Designing a minibinder against a lysozyme inhibitor

An arginine on one strand of the target meets a cluster of acidic and polar side chains from the starting binder. That target is the inhibitor of g-type lysozyme from Moraxella atlantae, and the binder is a 90-residue miniprotein. All structures and binding effects described here are computed predictions rather than measurements.

Target sequence: MKKLTAYALITHAKTLKQLLTLTCLVSLASLATAASKPIEFGKGQIAATYIGKLAPRQTEQRYHLYAKRGQHMTMTLAPRPDTPEFANVGEVIAPDGSYEGGKGTRIYQGCLPTTGRYQLRVARNLMATHGGVAGYRMTVKILPPTDSRAYCK

Starting binder: MSLAKELFELLKEKIENDEELASKYGPLVDYENPGKADIGSPYIQVKQEGDNLKILEIDKDTGEITSIIVVDVDDDLEDLADEIVDQLKN

Here is the predicted structure of the unmutated complex.
């Protein structure tokens, strides 16, 4: 009797937790629809290119990747001839919130300062925009730790 | 026809009509179900993953993916094909 009562109580609690978890995930998923996109590399791949655009009301798009301290990384932006504007603002945001970047095409080239989840930000130039579609071609290159030693200690 | 197949057909046409890329990749012979992607050739394959299309460059000697180009399925496929072709020249 005690085992049956405990089993039934555990089952009901599990069901209630599952329902609450699903509700929370749906709510979080709705908020996350504007969230960062993962940058993925294939096995042995060191470069990935993202061809995208910012809609008229969109100011930025973020990406994330995992990297180790001392890896050499580059981030570049190029315009798309098929869009009226160029999303030419970029930033590399380290796990500790520190960032480096700027305006132009060569956004970052250097040795990553910490291990963890990095964010990469592509944005329109808010001081120059006319509210048009802002296209970009983002190329991210990250060397494995062994190859990075040629550039980083 | 799938978006991956539509994009691959556009890439095939553009690559085979571009002197530099035709020299680099040769004629693209399509394989249905190439094992790693939805459609492709031994050198360039296309795979749809959710709201993205991935263009995979393959080293024919090792079979390894050497480059990935990612595009959004909500973009114009002709414009994307032109951007992809330009990227492949780099």
């Amino acid at each position: 009797m005690k085992k049956l009562t405990a089993y039934a109580l555990i089952t009901h609690a599990k069901t209630l937790k599952q329902l609450l978890t699903l509700t929370c995930l749906v709510s979080l998923a709705s908020l996350a629809t504007a969230a960062s996109k993962p940058i993925e590399f294939g096995k042995g791949q060191i470069a990935a290119t993202y061809i995208g655009k910012l809609a008229p009301r969109q100011t930025e798009q973020r990406y994330h990747l995992y990297a180790k301290r001392g890896q050499h990384m580059t981030m570049t932006l190029a315009p798309r001839p098929d869009t009226p504007e160029f999303a030419n603002v970029g930033e590399v945001i380290a796990p500790d919130g520190s960032y480096e970047g700027g305006k132009g095409t060569r956004i970052y080239q250097g040795c990553l300062p910490t291990t963890g989840r990095y964010q990469l930000r592509v944005a329109r130039n808010l001081m120059a925009t006319h509210g048009g579609v802002a296209g970009y071609r983002m190329t991210v290159k990250i060397l494995p730790p062994t190859d990075s030693r040629a550039y980083c200690k | 026809m799938s978006l991956a197949k539509e994009l691959f057909e556009l890439l095939k046409e553009k690559i085979e009509n571009d002197e530099e890329l035709a020299s680099k990749y040769g004629p693209l012979v399509d394989y249905e179900n190439p094992g790693k992607a939805d459609i492709g050739s031994p050198y360039i394959q296309v795979k749809q993953e959710g709201d993205n299309l991935k263009i995979l460059e393959i080293d024919k000697d090792t079979g390894e993916i050497t480059s990935i180009i990612v595009v959004d399925v909500d973009d114009d496929l002709e414009d994307l094909a032109d951007e992809i072709v330009d990227q492949l020249k780099n």

The binder's strand 4 pairs with the target strand bearing T49, Y50 and I51, while its helix 3 lies against target R80, D82 and the arginine, R137. Each step makes replacements in the binder and is compared with the working design, the best so far.

Step 1. Problem: Binder I69, on strand 4, packs against target T49 and I51. What does I69→M do? Solution: Predicted binding is weaker. Methionine keeps T49 but loses I51, perhaps because an unbranched chain covers the pair less well.

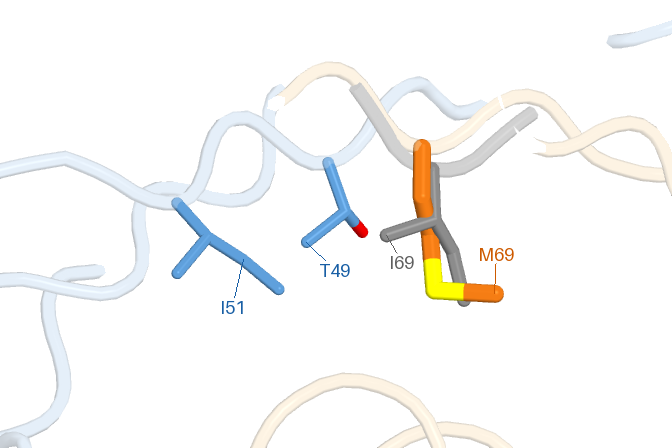
I69→M beside target T49 and I51, with the old side chain gray, the new one orange and target residues blue. These views use one predicted model apiece and draw its polar contacts as dashes; the discussion ignores those that don't recur across predictions.

Step 2. Problem: How does I69→V fare between the same target residues, T49 and I51? Solution: The predicted effect is negative. Valine keeps only I51, and helix 3 loses some contact with target R137. One carbon shorter, valine probably cannot span both neighbors.

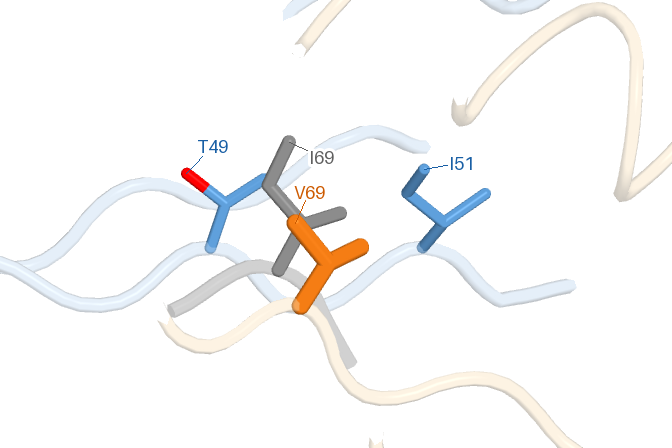
I69→V with target T49 and I51.

Step 3. Problem: Binder I65, in a loop, grazes target K43 and Q45. What follows from I65→V plus I69→E at the T49 and I51 contact? Solution: The variant is predicted to bind far worse, with no reliable placement on the target. A charge against nonpolar I51 may be costly, but the two replacements cannot be separated.

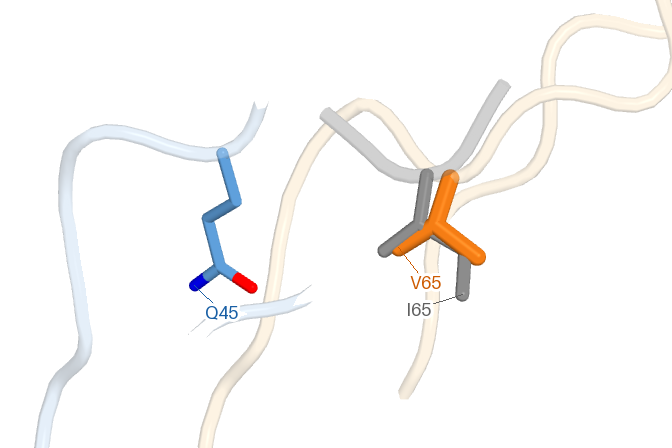
I65→V near target Q45, with the variant laid onto the earlier design's pose.

Step 4. Problem: Binder D72, on strand 4, forms a salt bridge with target K37. What if D72→E accompanies I69→L over target T49 and I51? Solution: Predicted binding is greatly reduced, and the model finds no convincing complex. Both replacements conserve chemistry, so shape or reach may matter, though either could be responsible.

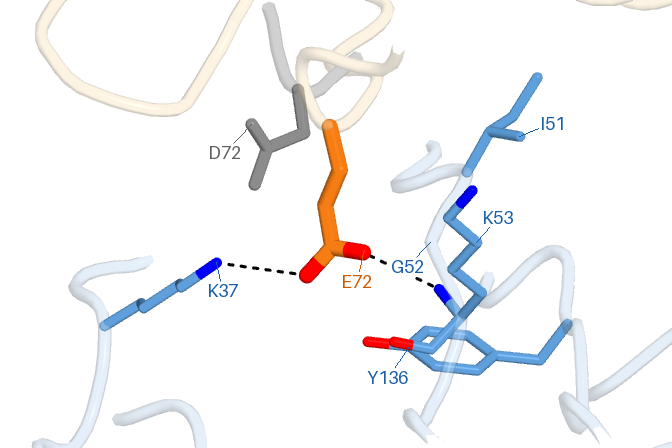
D72→E with target K37, I51, G52, K53 and Y136.

Step 5. Problem: Binder Q87, on helix 3, hydrogen-bonds to and packs against target T49 and R137. Does Q87→W help? Solution: It is predicted to be harmful. Tryptophan still packs on both, but the hydrogen bonds disappear, as does the one from binder E83 to the R137 backbone. Bulk seems a poor substitute for polar pairing here.

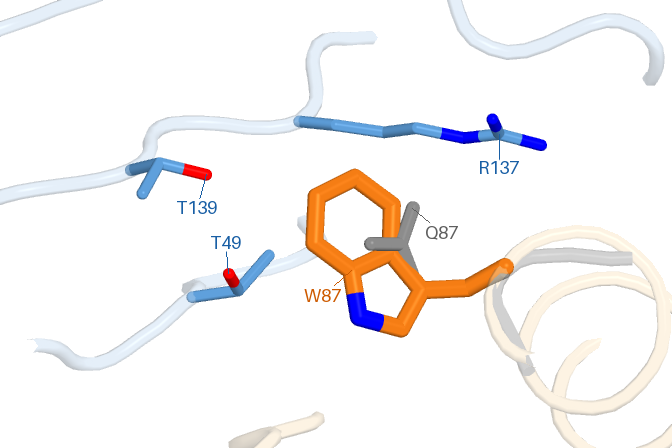
Q87→W with target T49, R137 and T139, the old binder laid onto the new pose.

Step 6. Problem: What happens when I69→H puts a ring against target T49 and I51? Solution: Predicted binding is much weaker, and no dependable pose emerges. A flat, polar ring probably fits this patch less well than branched, nonpolar isoleucine.

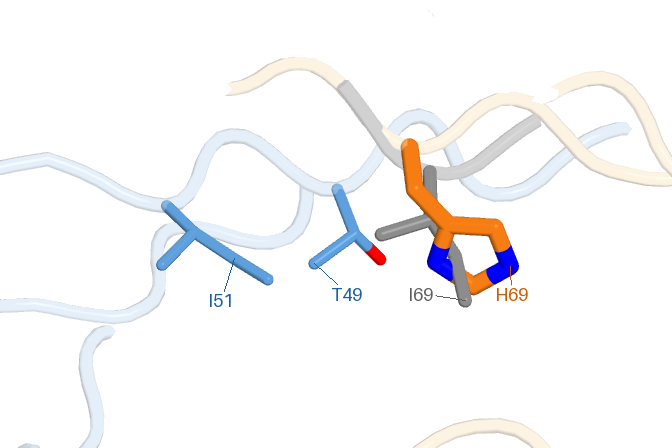
I69→H with target T49 and I51.

Step 7. Problem: Binder V70, on strand 4, makes backbone hydrogen bonds with target T49 and I51 and packs on Y50. What comes of V70→W with Q87→D at the T49 and R137 contact? Solution: The predicted effect is strongly negative, leaving the binder's position uncertain. Tryptophan may crowd the paired strands, or aspartate may be too short to replace glutamine.

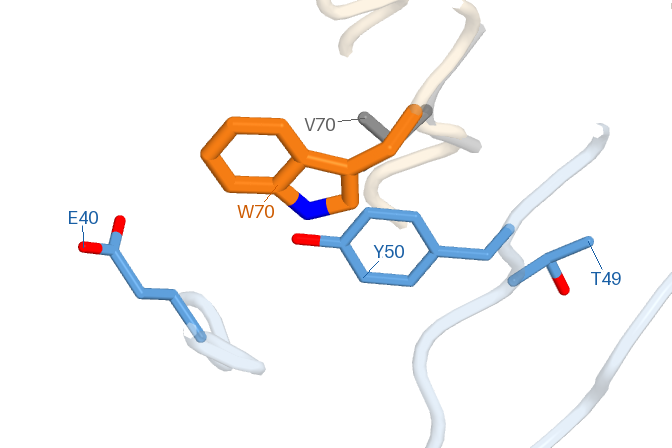
V70→W with target E40, T49 and Y50.

Step 8. Problem: Binder I68, on strand 4, packs on target Q45 and bonds to T49 through the backbone. What does I68→V do? Solution: The variant is predicted to bind far better and becomes the working design. Valine keeps those contacts and adds backbone hydrogen bonding with target A47, so the smaller side chain may let the strands pair further along. Binder E49 and K54 also stop interacting with target E40, removing both a repulsion and a salt bridge.

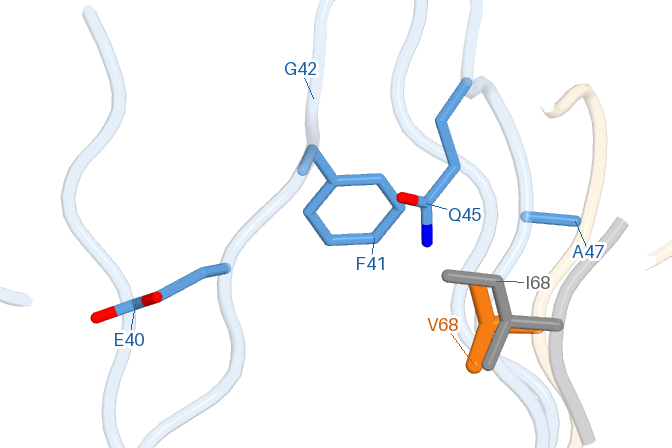
I68→V with target E40, F41, G42, Q45 and A47.

Step 9. Problem: Binder I69 touches target T49 and I51, and V70 rests on Y50. How do I69→V and V70→L fare together? Solution: Predicted binding is sharply reduced. Leucine retains the backbone bonds and the Y50 contact, but valine again misses T49, and binder Q87 loses its hydrogen bond to target R137. Step 2 casts suspicion on the valine without clearing the leucine.

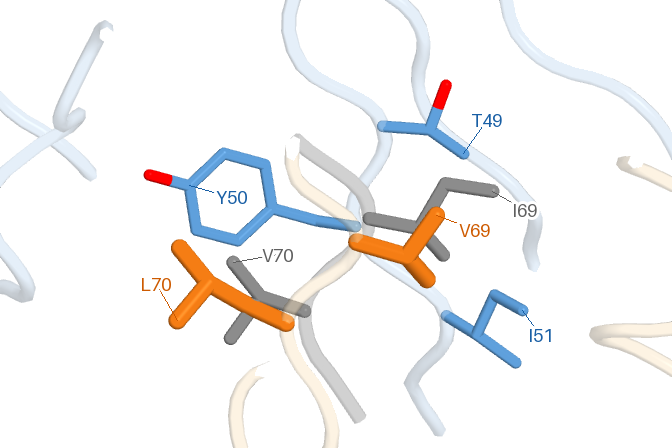
V70→L and I69→V with target T49, Y50 and I51.

Step 10. Problem: Binder D75, in a loop, forms salt bridges with target K53 and R80 and lies near the like-charged D82. What is the effect of D75→P? Solution: It is predicted to be very harmful. Proline makes no lasting target contact, although binder D74 and E83 take over the bridges to K53 and R80. Position 75 may need its own charge, or proline may distort the loop.

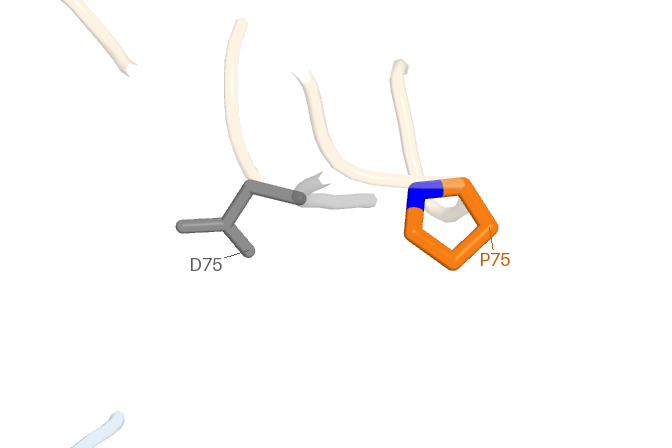
D75→P, with the old binder laid onto the new pose and no target residue close enough to draw.

Step 11. Problem: Binder loop residue E64 brushes target K43 and G44, while Q87 hydrogen-bonds to target T49 and R137. What do E64→K and Q87→M do? Solution: The pair is predicted to bind worse. Lysine has no steady partner, and methionine packs on T49, I51 and R137 without hydrogen bonds. The lost polar contacts or the positive charge near K43 could explain it.

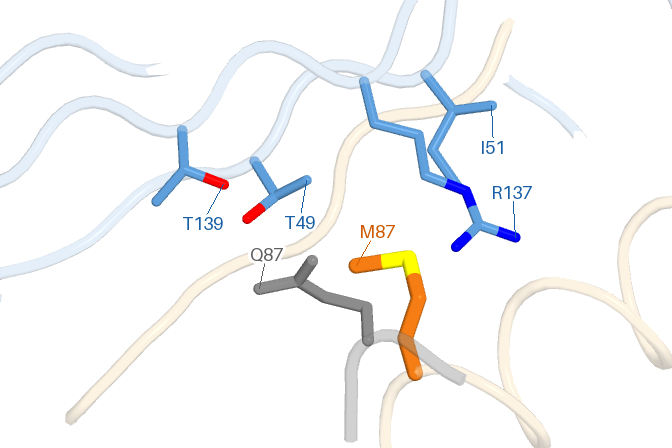
Q87→M with target T49, I51, R137 and T139.

Step 12. Problem: In the working design, binder I65 has a backbone hydrogen bond with target Q45. How does I65→E perform? Solution: Predicted binding is far weaker. Glutamate only skims target G42 and K43, the Q45 bond is gone, and binder I69 and Q87 lose contacts too. The loop probably shifts and loosens the neighboring strand pairing.

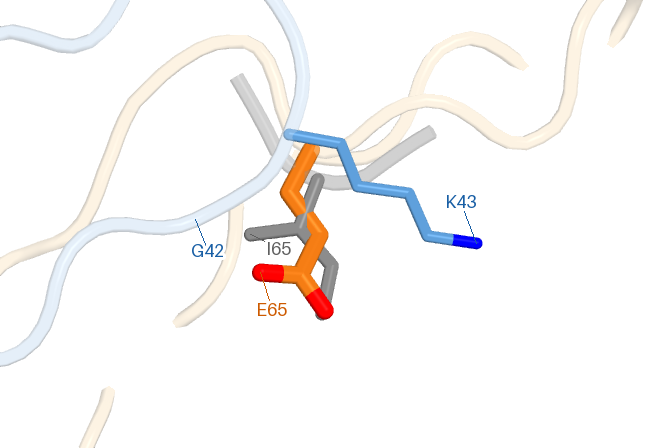
I65→E with target G42 and K43.

Step 13. Problem: Binder V68 pairs with the backbone of target A47 and T49, and Q87 hydrogen-bonds to target T49 and R137. What follows from V68→I with Q87→E? Solution: The predicted effect is negative and large. Glutamate forms a salt bridge with R137, but isoleucine loses the A47 bond. Undoing step 8 is a plausible cause, though this pair alone cannot establish it.

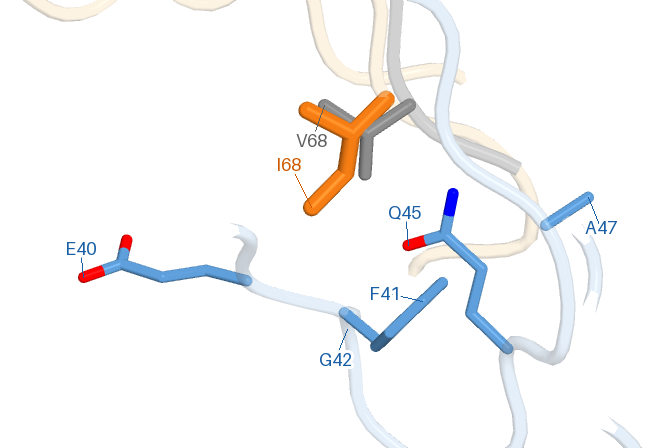
V68→I with target E40, F41, G42, Q45 and A47.

Step 14. Problem: Binder V70 packs on target Y50, and D75 bridges target K53 and R80. What about V70→R with D75→S? Solution: The variant is predicted to bind much worse. Arginine keeps the strand pairing and adds a hydrogen bond to Y50, while serine only grazes R80. The lost salt bridges are a likely contributor, in line with step 10, but arginine may share the blame.

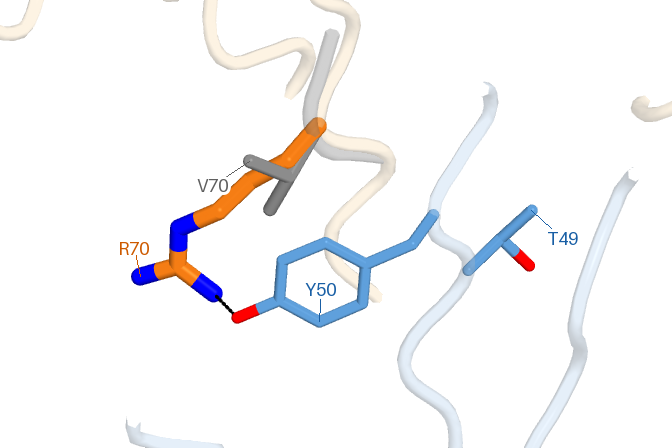
V70→R with target T49 and Y50.

Step 15. Problem: What does Q87→E do alone, where glutamine hydrogen-bonds to target T49 and R137? Solution: Predicted binding is essentially unchanged, and the working design keeps Q87. Glutamate still packs on T49, and its salt bridge with R137 apparently offsets the lost hydrogen bonds. This points to V68→I as the source of the loss in step 13.

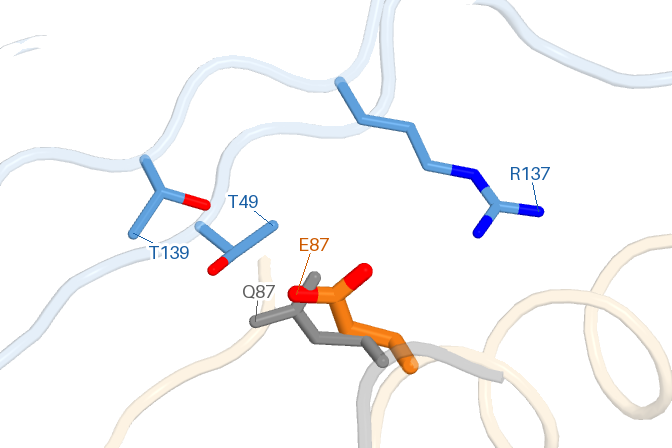
Q87→E with target T49, R137 and T139.

Step 16. Problem: Binder E64 lightly touches target K43 and G44, and V68 packs on target Q45. How do E64→L and V68→K fare? Solution: Predicted binding is reduced. Leucine just reaches K43. Lysine keeps the backbone pairing but trades Q45 for packing on target A48 and a hydrogen bond to the E40 backbone. The long chain may fit less well than valine, or the acid at 64 may be missed.

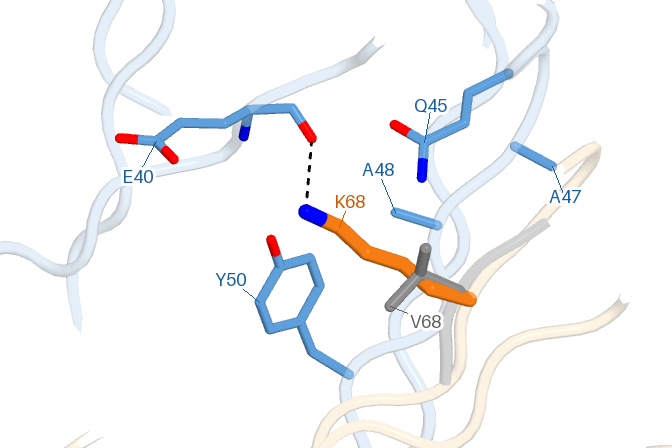
V68→K with target E40, Q45, A47, A48 and Y50.

Step 17. Problem: Binder E6, on helix 1, has no regular target contact, and L80, on helix 3, makes only glancing contact with target I51 and R80. What do E6→Q and L80→V do? Solution: Predicted binding is improved, and both enter the working design. Neither position gains a contact, and binder Q87 loses its hydrogen bond to target T49. The contacts do not explain the gain, and neither replacement can be credited alone.

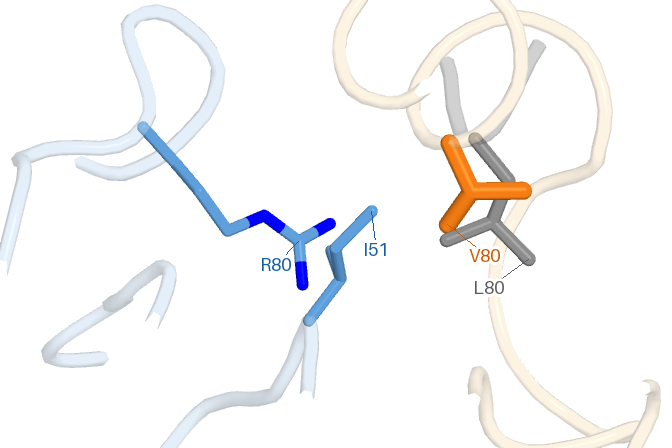
L80→V with target I51 and R80.

The best design overall is that of step 17. It carries E6→Q, I68→V and L80→V and is predicted to bind far better than the start.

Final binder: MSLAKQLFELLKEKIENDEELASKYGPLVDYENPGKADIGSPYIQVKQEGDNLKILEIDKDTGEITSVIVVDVDDDLEDVADEIVDQLKN

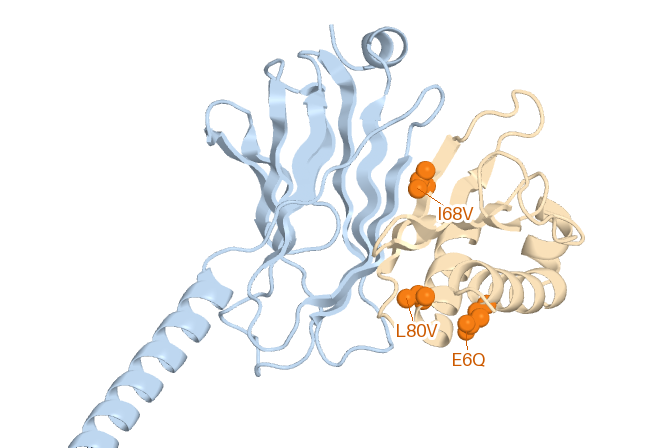
The final complex, with the target pale blue, the binder pale orange and side chains that differ from the start as orange spheres.

The predictions favor a binder that pairs its backbone with the target from Q45 to I51, using binder positions 65, 66, 68 and 70. Valine is preferred to isoleucine at 68, and isoleucine at 69 covers target T49 and I51 where methionine and valine reach only one. Valines at 70 and 71 pack on target Y50 and I51, although 70 is never varied alone and 71 is untested.

Around that strand, the modelled interface sets binder acids against target bases: E64 against K43, D75 against K53 and R80, and E83 and D86 against R137. Position 87 does best with glutamine or glutamate, polar side chains that reach R137. The predictions argue against tryptophan at 87, histidine at 69, glutamate at 65 and proline at 75.